# Shaping a nanobody against an anti-sigma factor antagonist

The starting design is a nanobody that sets all three CDR loops against a largely helical surface of its target, an anti-sigma factor antagonist from Chloroflexota.

Target sequence, possibly one domain of the protein: MEIKTKQLKRVDIIELYGRVDSNSAAQLEEAFKAITSEKRFRIVVDMEHLEYISSRGLRALITALKETRRWNRGDVRLCCIPQRIKLDVFDLTGLTPLFKIYSSSVEAVGSF

Starting nanobody: QVQLVESGGGVVQAGGSLRLSCAASGSNFKLLIMAWYRQAPGNVRRLVAAINAKGGRTNYEDSVRGRFTISRDNAENTVSLQMNSLKPEDTAIYYCNVLGFDDALLELLESWGQGTQVTVSS

Predicted complex (target, then binder):
């Protein structure tokens, strides 16, 4: 699993590659904390290359969602979700409505 | 916390059937998913089947589709896995898994059973 981060002027992008399992979910948690510790709360998670996400990885997303939304200072928004991940994780859990989801990173960044 | 009680594992001949059962109990949270995973020797734990709490939506690993049926009893918060036409390659430790959500705290809660052995002999 690989996580790449990109810092734009007002938005940060986290790109996920491969499998976010129980061990690698901690890396995702740390990526979010690195961003929020710098007082940046507009985050796009690009899932184009995501192959798998565990419940711990999903928890990391929800924790970041909660943190970025405090005092209405930001959000975590998702883009480029592969159809299998959309169906098997987000739709299956019923947690899809928690997130704003976009078909491209450009749209997700522009939503801020 | 969610507590899980599993039953139904054992030894069966190829072509036979087993039914696994798992009951979830615990406090103040909404169950989202109940699932079965399996782990064969030397392999990672992999999803076998999952069922959501409300919509009756299911997901199956391709190798078990048509042979295994996941079902749940919402009144009892139990999930079952009916395993038919069993093959030796289905031999594994089967784990019950539940994913819950606390709306007030925005927290996911996950629990695993201790696992039950399923052995399919020729």
């Amino acid at each position: 699993m690989e996580i790449k981060t990109k810092q734009l002027k007002r938005v940060d992008i986290i790109e996920l590659y491969g499998r976010v399992d129980s061990n690698s979910a901690a890396q995702l948690e740390e990526a979010f904390k690195a961003i929020t510790s710098e007082k940046r709360f507009r985050i796009v998670v690009d899932m184009e290359h995501l192959e798998y996400i565990s419940s711990r990885g999903l928890r990391a997303l929800i924790t970041a969602l909660k943190e970025t939304r405090r005092w209405n200072r930001g959000d975590v928004r998702l883009c480029c979700i592969p159809q299998r991940i959309k169906l098997d994780v987000f739709d299956l859990t019923g947690l899809t409505p928690l997130f704003k989801i976009y078909s491209s990173s450009v749209e997700a960044v522009g939503s801020f | 916390q969610v507590q899980l009680v599993e039953s139904g594992g054992g030894v069966v001949q190829a072509g036979g059937s087993l039914r696994l059962s798992c009951a979830a109990s615990g406090s103040n949270f909404k169950l989202l998913i109940m699932a079965w995973y399996r782990q064969a020797p030397g392999n990672v734990r992999r999803l076998v089947a999952a069922i959501n709490a409300k919509g009756g939506r299911t997901n199956y690993e391709d190798s078990v589709r048509g042979r295994f049926t996941i079902s749940r009893d919402n009144a009892e918060n139990t999930v079952s896995l009916q395993m038919n036409s069993l093959k030796p390659e289905d031999t594994a430790i089967y784990y019950c898994n539940v994913l819950g959500f606390d709306d007030a705290l925005l927290e996911l809660l996950e629990s695993w059973g201790q696992g039950t052995q399923v052995t399919v002999s020729s």

Numbering runs sequentially along each chain, not by an antibody scheme. In CDR1, Leu32 rests on target Leu95, and Ile33 on target Leu92 and Thr93. In CDR2, Asn52 and Arg57 also meet target Leu92. CDR3 lays Phe101, Leu106 and Leu108 across the surface, while the Leu105 backbone hydrogen-bonds to target Lys66 and Glu110 to target Ser55.

Every structure and outcome here is a model's prediction, not a laboratory measurement. Each candidate is made from, and compared with, the best design so far, called the template. Mutations are always in the nanobody.

## CDR1 and CDR2 around target Leu92

Asn52 in CDR2 lies against target Leu92. Before Asn52→Asp goes on the order sheet, is it expected to hurt binding?

Yes, predicted binding suffers, and the starting design remains the template. Asp52 only grazes target Leu92, although the nanobody's Leu32 gains contact with target Thr93. Aspartate has nearly the shape of asparagine, so the likely cost is placing a charge beside a hydrophobic side chain.

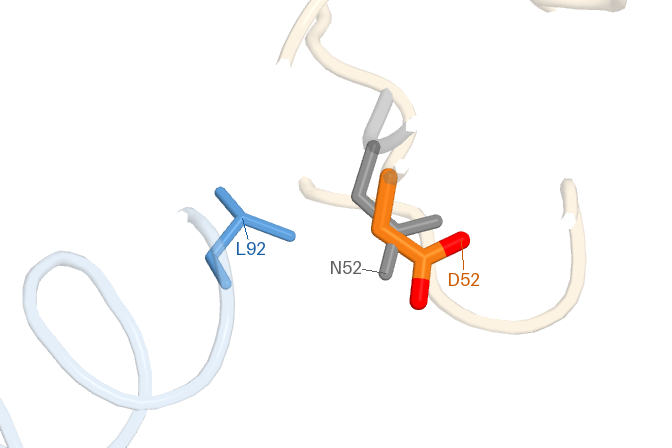
Asn52→Asp beside target Leu92, with the old side chain gray, the new one orange and the target's residues blue. Dashes in these pictures mark polar contacts in a single prediction; the discussion ignores those that don't recur across predictions.

Ile33 touches target Leu92 and Thr93, Arg57 touches target Leu92, and the Leu105 backbone bonds to target Lys66. True or false: Ile33→Thr/Arg57→Leu/Leu105→Arg makes a weaker predicted binder?

False, it is predicted to be stronger and becomes the template. All three positions keep their partners, including the backbone hydrogen bond, which needs no particular side chain. Leucine at 57 may suit target Leu92 better than charged arginine does, but no single mutation can be given the credit.

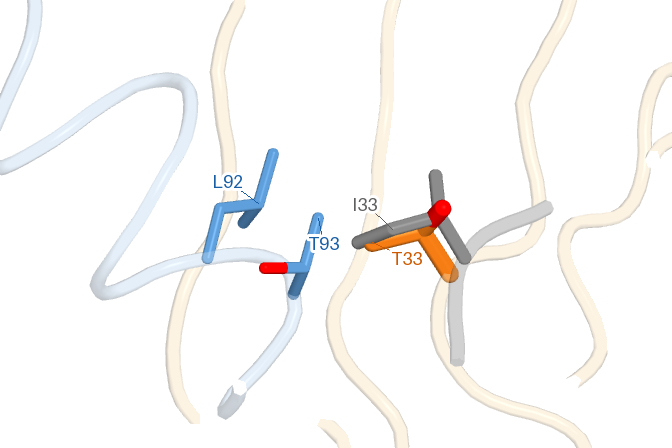
Ile33→Thr with target Leu92 and Thr93.

## CDR3 near target Leu98, with CDR1 and CDR2 sites

Leu31 in CDR1 has no lasting target contact, while Phe101 in CDR3 now lies on target Leu95 and Leu98. Does Leu31→Lys/Phe101→Leu compromise modelled binding?

No, it is a predicted improvement, and both mutations carry forward. Lys31 stays off the target. Leu101 keeps both leucine contacts and adds target Gly94, while the nanobody's Leu106 reaches target Leu98. A smaller aliphatic side chain may let CDR3 settle closer, though its effect is not separated from that of Lys31.

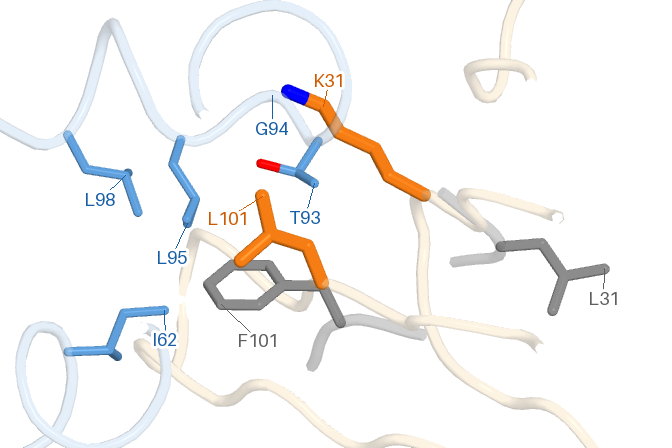
Leu31→Lys/Phe101→Leu with target Ile62, Thr93, Gly94, Leu95 and Leu98.

Lys54 in CDR2 does not engage the target, whereas Leu106 sits among target Leu65, Lys66 and Leu98. Is the interaction likely to be reinforced by Lys54→Ala/Leu106→Met?

No, it is likely left as is, and the template stands. Ala54 finds no partner. Met106 keeps target Leu65 and Lys66 but loses Leu98, while the nanobody's Leu108 picks up target Arg59 and Leu95. Methionine seems a workable substitute, being hydrophobic and similar in size.

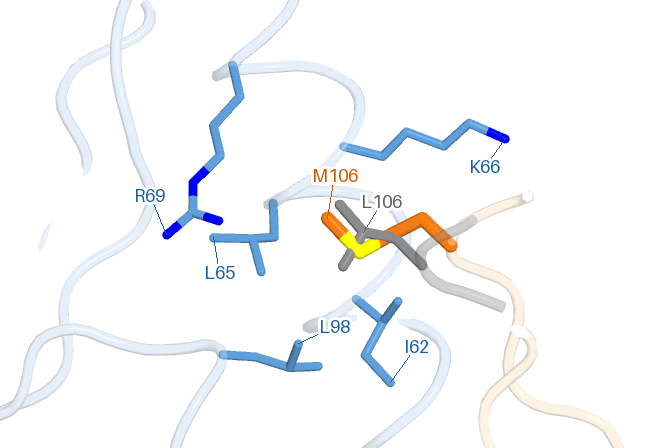
Leu106→Met with target Ile62, Leu65, Lys66, Arg69 and Leu98.

Asp103 in CDR3 just brushes target Leu98, which Leu106 contacts along with target Leu65 and Lys66. Is Asp103→Trp/Leu106→Ala a stronger predicted binder than the template?

No, it is predicted to be far weaker and is dropped. Trp103 lies against target Pro97 and Leu98, and the nanobody's Leu108 gains target Arg59, but Ala106 retains only target Lys66. Shortening residue 106 plausibly leaves a hydrophobic gap, though the bulky tryptophan could share the blame.

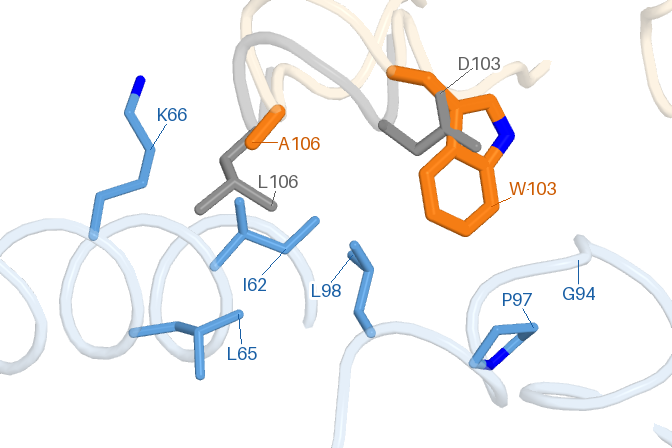
Asp103→Trp/Leu106→Ala with target Ile62, Leu65, Lys66, Gly94, Pro97 and Leu98.

## Facing target Ser55, Leu92 and Thr93

Ala50 in CDR2 skims target Leu92. In CDR3, Leu99 rests on target Thr93 and Glu110 hydrogen-bonds to target Ser55. Before ordering Ala50→Met/Leu99→Tyr/Glu110→Tyr, should we expect it to hurt binding?

Yes, predicted binding suffers greatly, and the template is kept. The model cannot place this candidate reliably, so there are no new contacts to interpret. Three larger side chains may crowd the interface, but the responsible mutation is unknown.

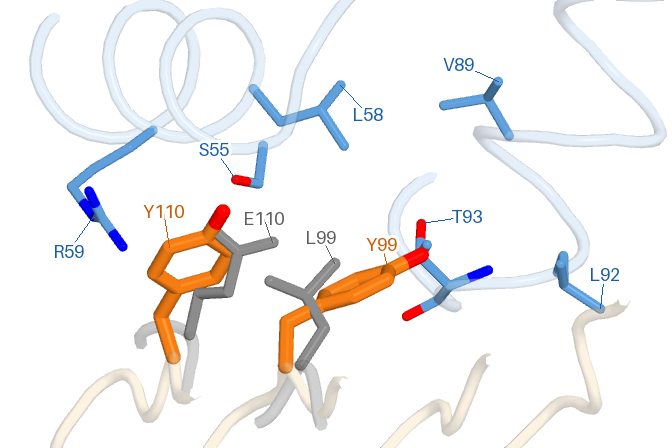
Leu99→Tyr/Glu110→Tyr laid onto the template's pose, with target Ser55, Leu58, Arg59, Val89, Leu92 and Thr93.

Thr33 in CDR1 sits against target Leu92. True or false: Thr33→Trp weakens computed binding?

True, the candidate is predicted to be weaker, so threonine stays. Trp33 meets target Thr93 instead of Leu92. The nanobody's Leu57 loses target Asp91, although its Leu108 gains target Arg59. A site that accommodates isoleucine or threonine may be too tight for an indole ring.

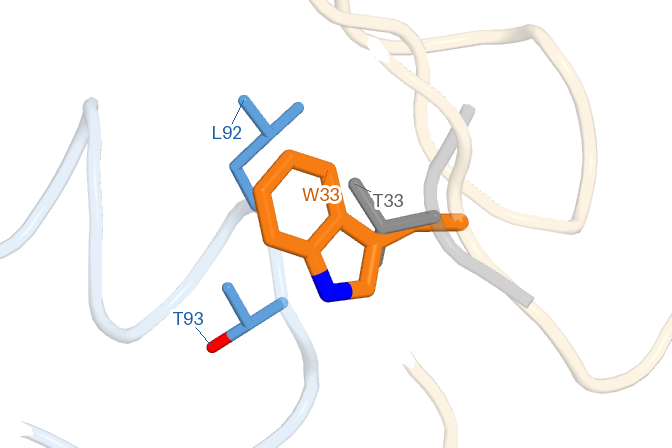
Thr33→Trp with target Leu92 and Thr93.

## The rim and the patch around target Arg59

Leu109 in CDR3 makes only glancing contact with target Arg59. Does Leu109→Ala compromise predicted binding relative to the template?

No, the prediction improves, and this candidate becomes the template. Ala109 has no persistent target contact, so contacts do not explain the gain. Perhaps removing bulk that contributes little helps the loop adopt its bound shape.

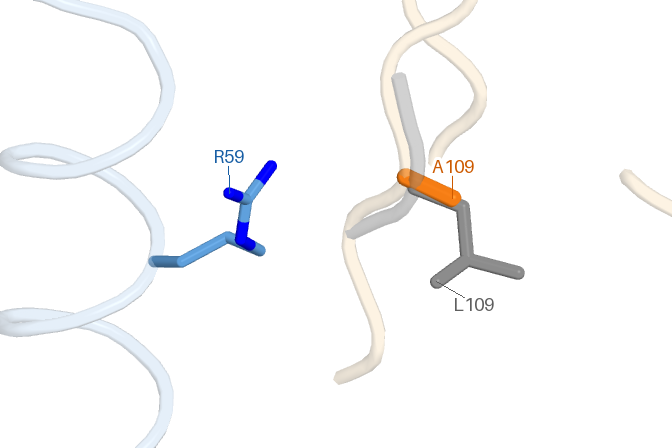
Leu109→Ala beside target Arg59.

Lys30 in CDR1 has no regular partner on the target. Is Lys30→Ser likely to reinforce the interaction?

No, binding is likely unchanged, and the mutation is not kept. Ser30 also stays clear of the target, which may be why losing the charge matters so little.

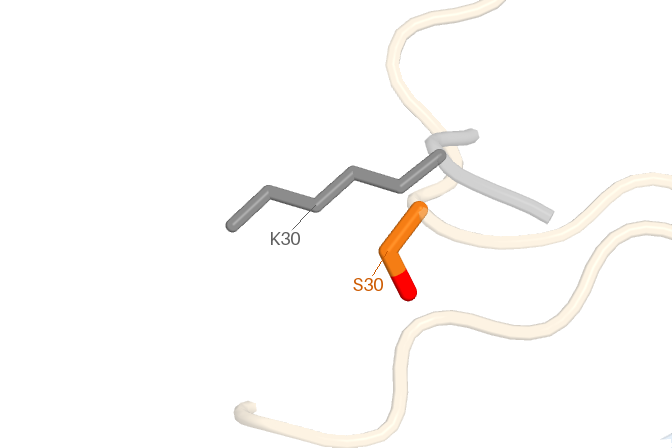
Lys30→Ser, with no target residue close enough to draw.

Lys54 and Gly56 in CDR2 and Gly100 in CDR3 all lack stable target contacts. Is Lys54→Gly/Gly56→Thr/Gly100→Tyr expected to bind more strongly than the template?

No, it is computed to be equivalent, and the template holds. None of the new residues engages the target. Elsewhere in the nanobody, Ala50 gains target Leu92, Leu108 gains target Ile62, and Leu99 trades target Thr93 for Ser55. These shifts apparently bring no net benefit.

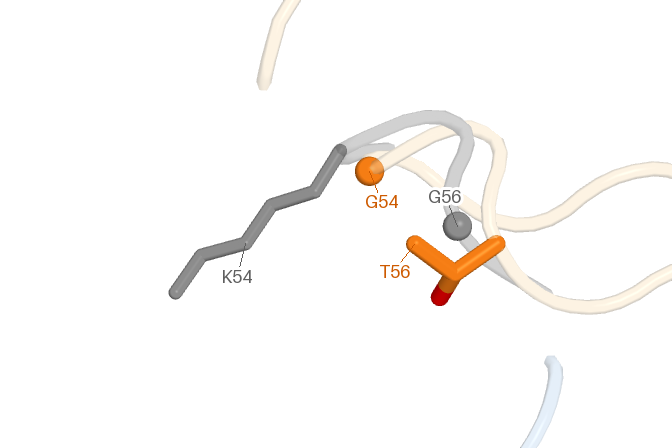
Lys54→Gly/Gly56→Thr, with no target residue near enough to show.

Ala50 lightly touches target Leu92, Asn52 leans on that same residue, and Leu108 lies against target Leu58 and Arg59. Before Ala50→Leu/Asn52→Ile/Leu108→Tyr is ordered, does the model say it hurts binding?

Yes, predicted binding falls sharply, and the candidate is set aside. No dependable bound arrangement emerges. Extra bulk near target Leu92 or a ring too large for position 108 could be responsible, but these possibilities are not separated.

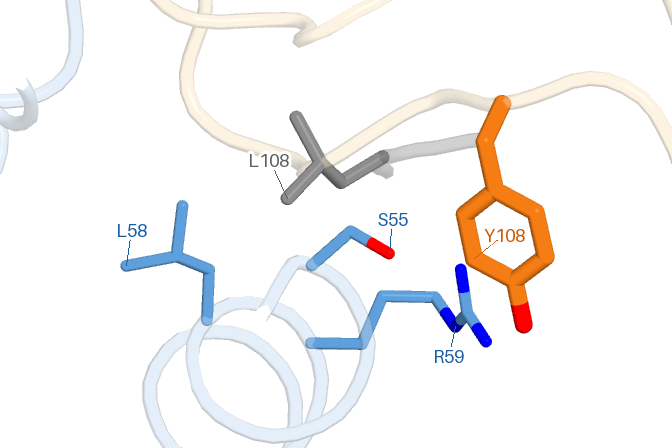
Leu108→Tyr laid onto the template's pose, with target Ser55, Leu58 and Arg59.

## The CDR2 turn and the CDR3 flank

Lys54 sits in CDR2 without holding on to the target. True or false: Lys54→Gly alone makes a weaker predicted binder?

False; computed binding barely shifts, and lysine is retained. Gly54 has no partner either, and the nanobody's Thr33 loses contact with target Thr93 at no evident cost. The side chain at 54 appears dispensable.

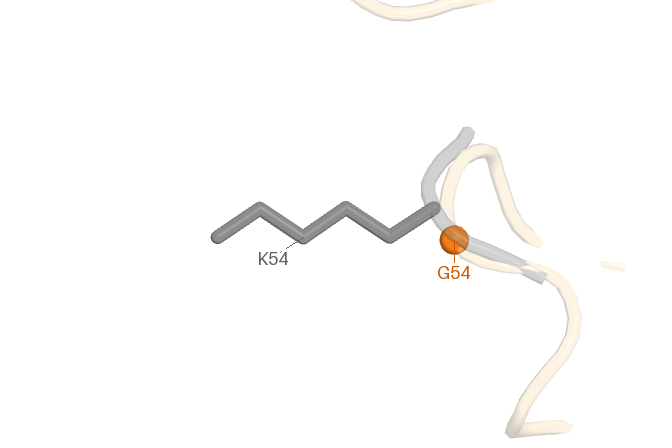
Lys54→Gly, with no target residue within drawing range.

Neither Lys54 in CDR2 nor Ala109 in CDR3 keeps a contact with the target. Does Lys54→Gly/Ala109→Ile compromise modelled binding?

Yes, it is predicted to weaken binding, so the template stays. Neither new residue engages the target, yet the nanobody's Thr33, Leu101 and Leu106 lose target Thr93, Gly94 and Leu65 respectively, while its Leu108 gains target Ile62. Since Lys54→Gly alone is neutral, Ile109 is the likely cause. Alanine outperforms both leucine and isoleucine here, suggesting that bulk disturbs how CDR3 sits.

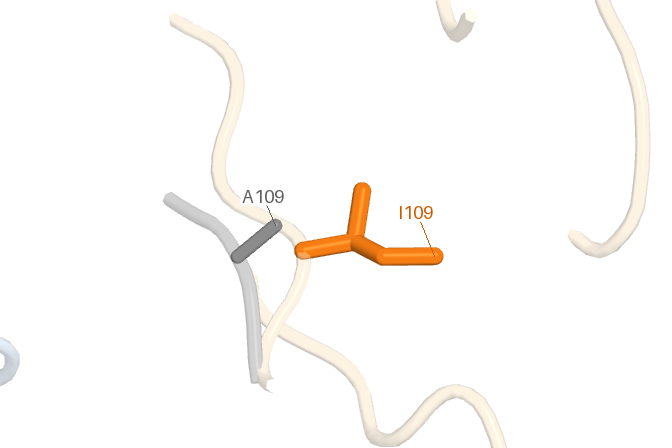
Ala109→Ile, with no target residue close enough to draw.

Gly56 in CDR2 has no consistent target contact. Is the interaction likely to be reinforced by Gly56→Thr alone?

No, it is likely left as is, and glycine remains. Thr56 reaches nothing on the target, and the loop seems not to depend on glycine's flexibility here.

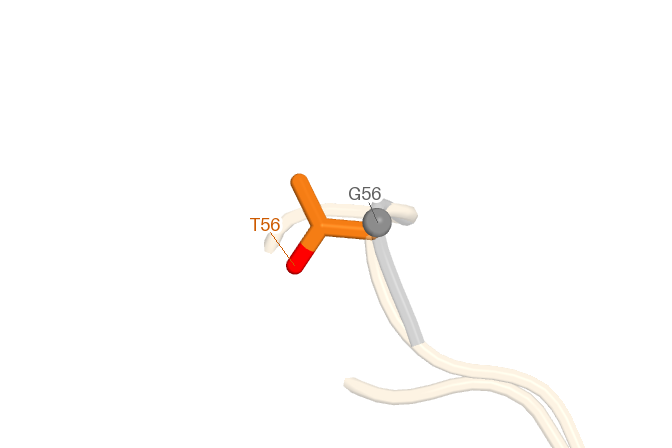
Gly56→Thr, with no target residue near enough to show.

## The middle of CDR3 and the edge of CDR1

Leu106 nestles against target Leu65, Lys66 and Leu98. Is the Leu106→Glu candidate a stronger predicted binder than the template?

No, it is predicted to be far weaker, and leucine stays. The model finds no trustworthy placement for it. Although glutamate might in principle pair with target Lys66, burying its charge beside two leucines is probably too costly. This single mutation supports what the methionine and alanine candidates suggest: position 106 needs a sizeable hydrophobic side chain.

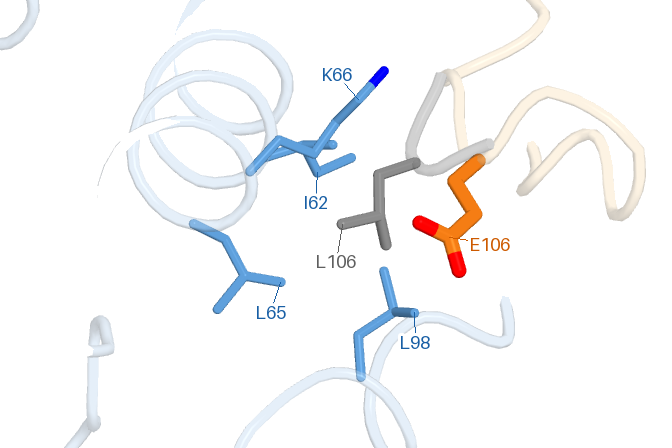
Leu106→Glu with target Ile62, Leu65, Lys66 and Leu98.

Ala104 lies in CDR3 but forms no lasting target contact. Before Ala104→Arg joins the order sheet, is it expected to hurt binding?

No, it is essentially neutral in the prediction and is not adopted. Arg104 finds no partner, so its long, charged side chain probably faces solvent.

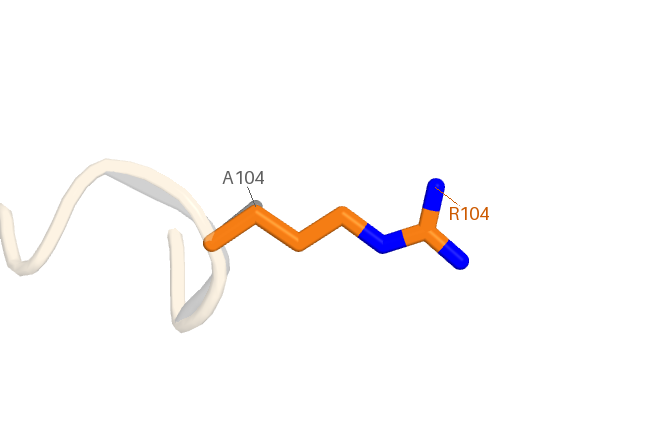
Ala104→Arg, with no target residue within drawing range.

Asn28 in CDR1 does not engage the target. True or false: Asn28→Val weakens predicted binding?

False; modelled binding hardly moves, and the template is unchanged. Val28 also stays off the target, so its hydrophobic surface presumably has nothing there to cover.

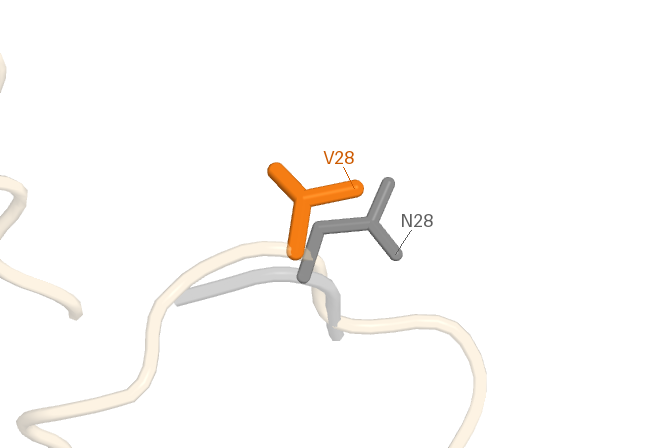
Asn28→Val, with no target residue close enough to draw.

## The interface as a whole

The best design carries Leu31→Lys/Ile33→Thr/Arg57→Leu/Phe101→Leu/Leu105→Arg/Leu109→Ala. It is predicted to bind far better than the starting nanobody, with a confidently modelled interface.

Its sequence: QVQLVESGGGVVQAGGSLRLSCAASGSNFKKLTMAWYRQAPGNVRRLVAAINAKGGLTNYEDSVRGRFTISRDNAENTVSLQMNSLKPEDTAIYYCNVLGLDDARLELAESWGQGTQVTVSS

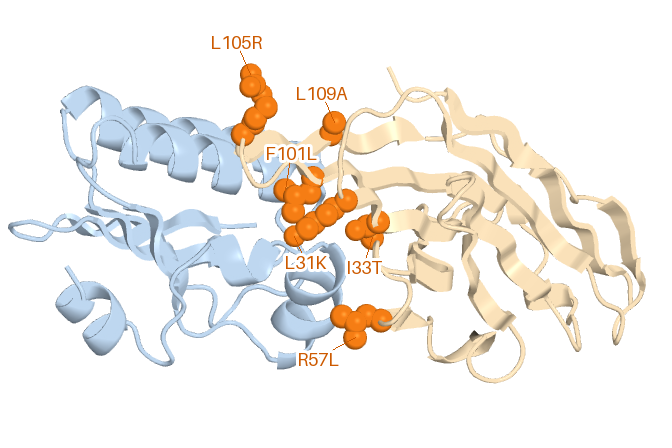
The whole final complex, with the target pale blue, the nanobody pale orange and side chains that differ from the start as orange spheres.

The predictions favor a binder that covers this target's hydrophobic surface with medium-sized aliphatic side chains. In CDR3, Leu106 meets target Leu65, Lys66 and Leu98 and is the clearest requirement, with methionine apparently tolerated. Leu101 covers target Gly94, Leu95 and Leu98, Leu108 meets target Leu58 and Arg59, and Leu99 rests on target Thr93. Hydrogen bonds join the Arg105 backbone to target Lys66 and Glu110 to target Ser55. Of these nanobody positions, only 106 is tested alone.

Around target Leu92, the predictions favor compact, uncharged nanobody residues: Thr33, Asn52 and Leu57. The last also reaches target Asp91, while the nanobody's Asn59 touches target Asp88. Position 109 does best kept small, and the substitutions tried at 28, 30, 54, 56 and 104 make little difference.

The predictions argue against negative charge at 52 or 106, tryptophan at 33, bulk at 109, and enlarging several interface residues at once.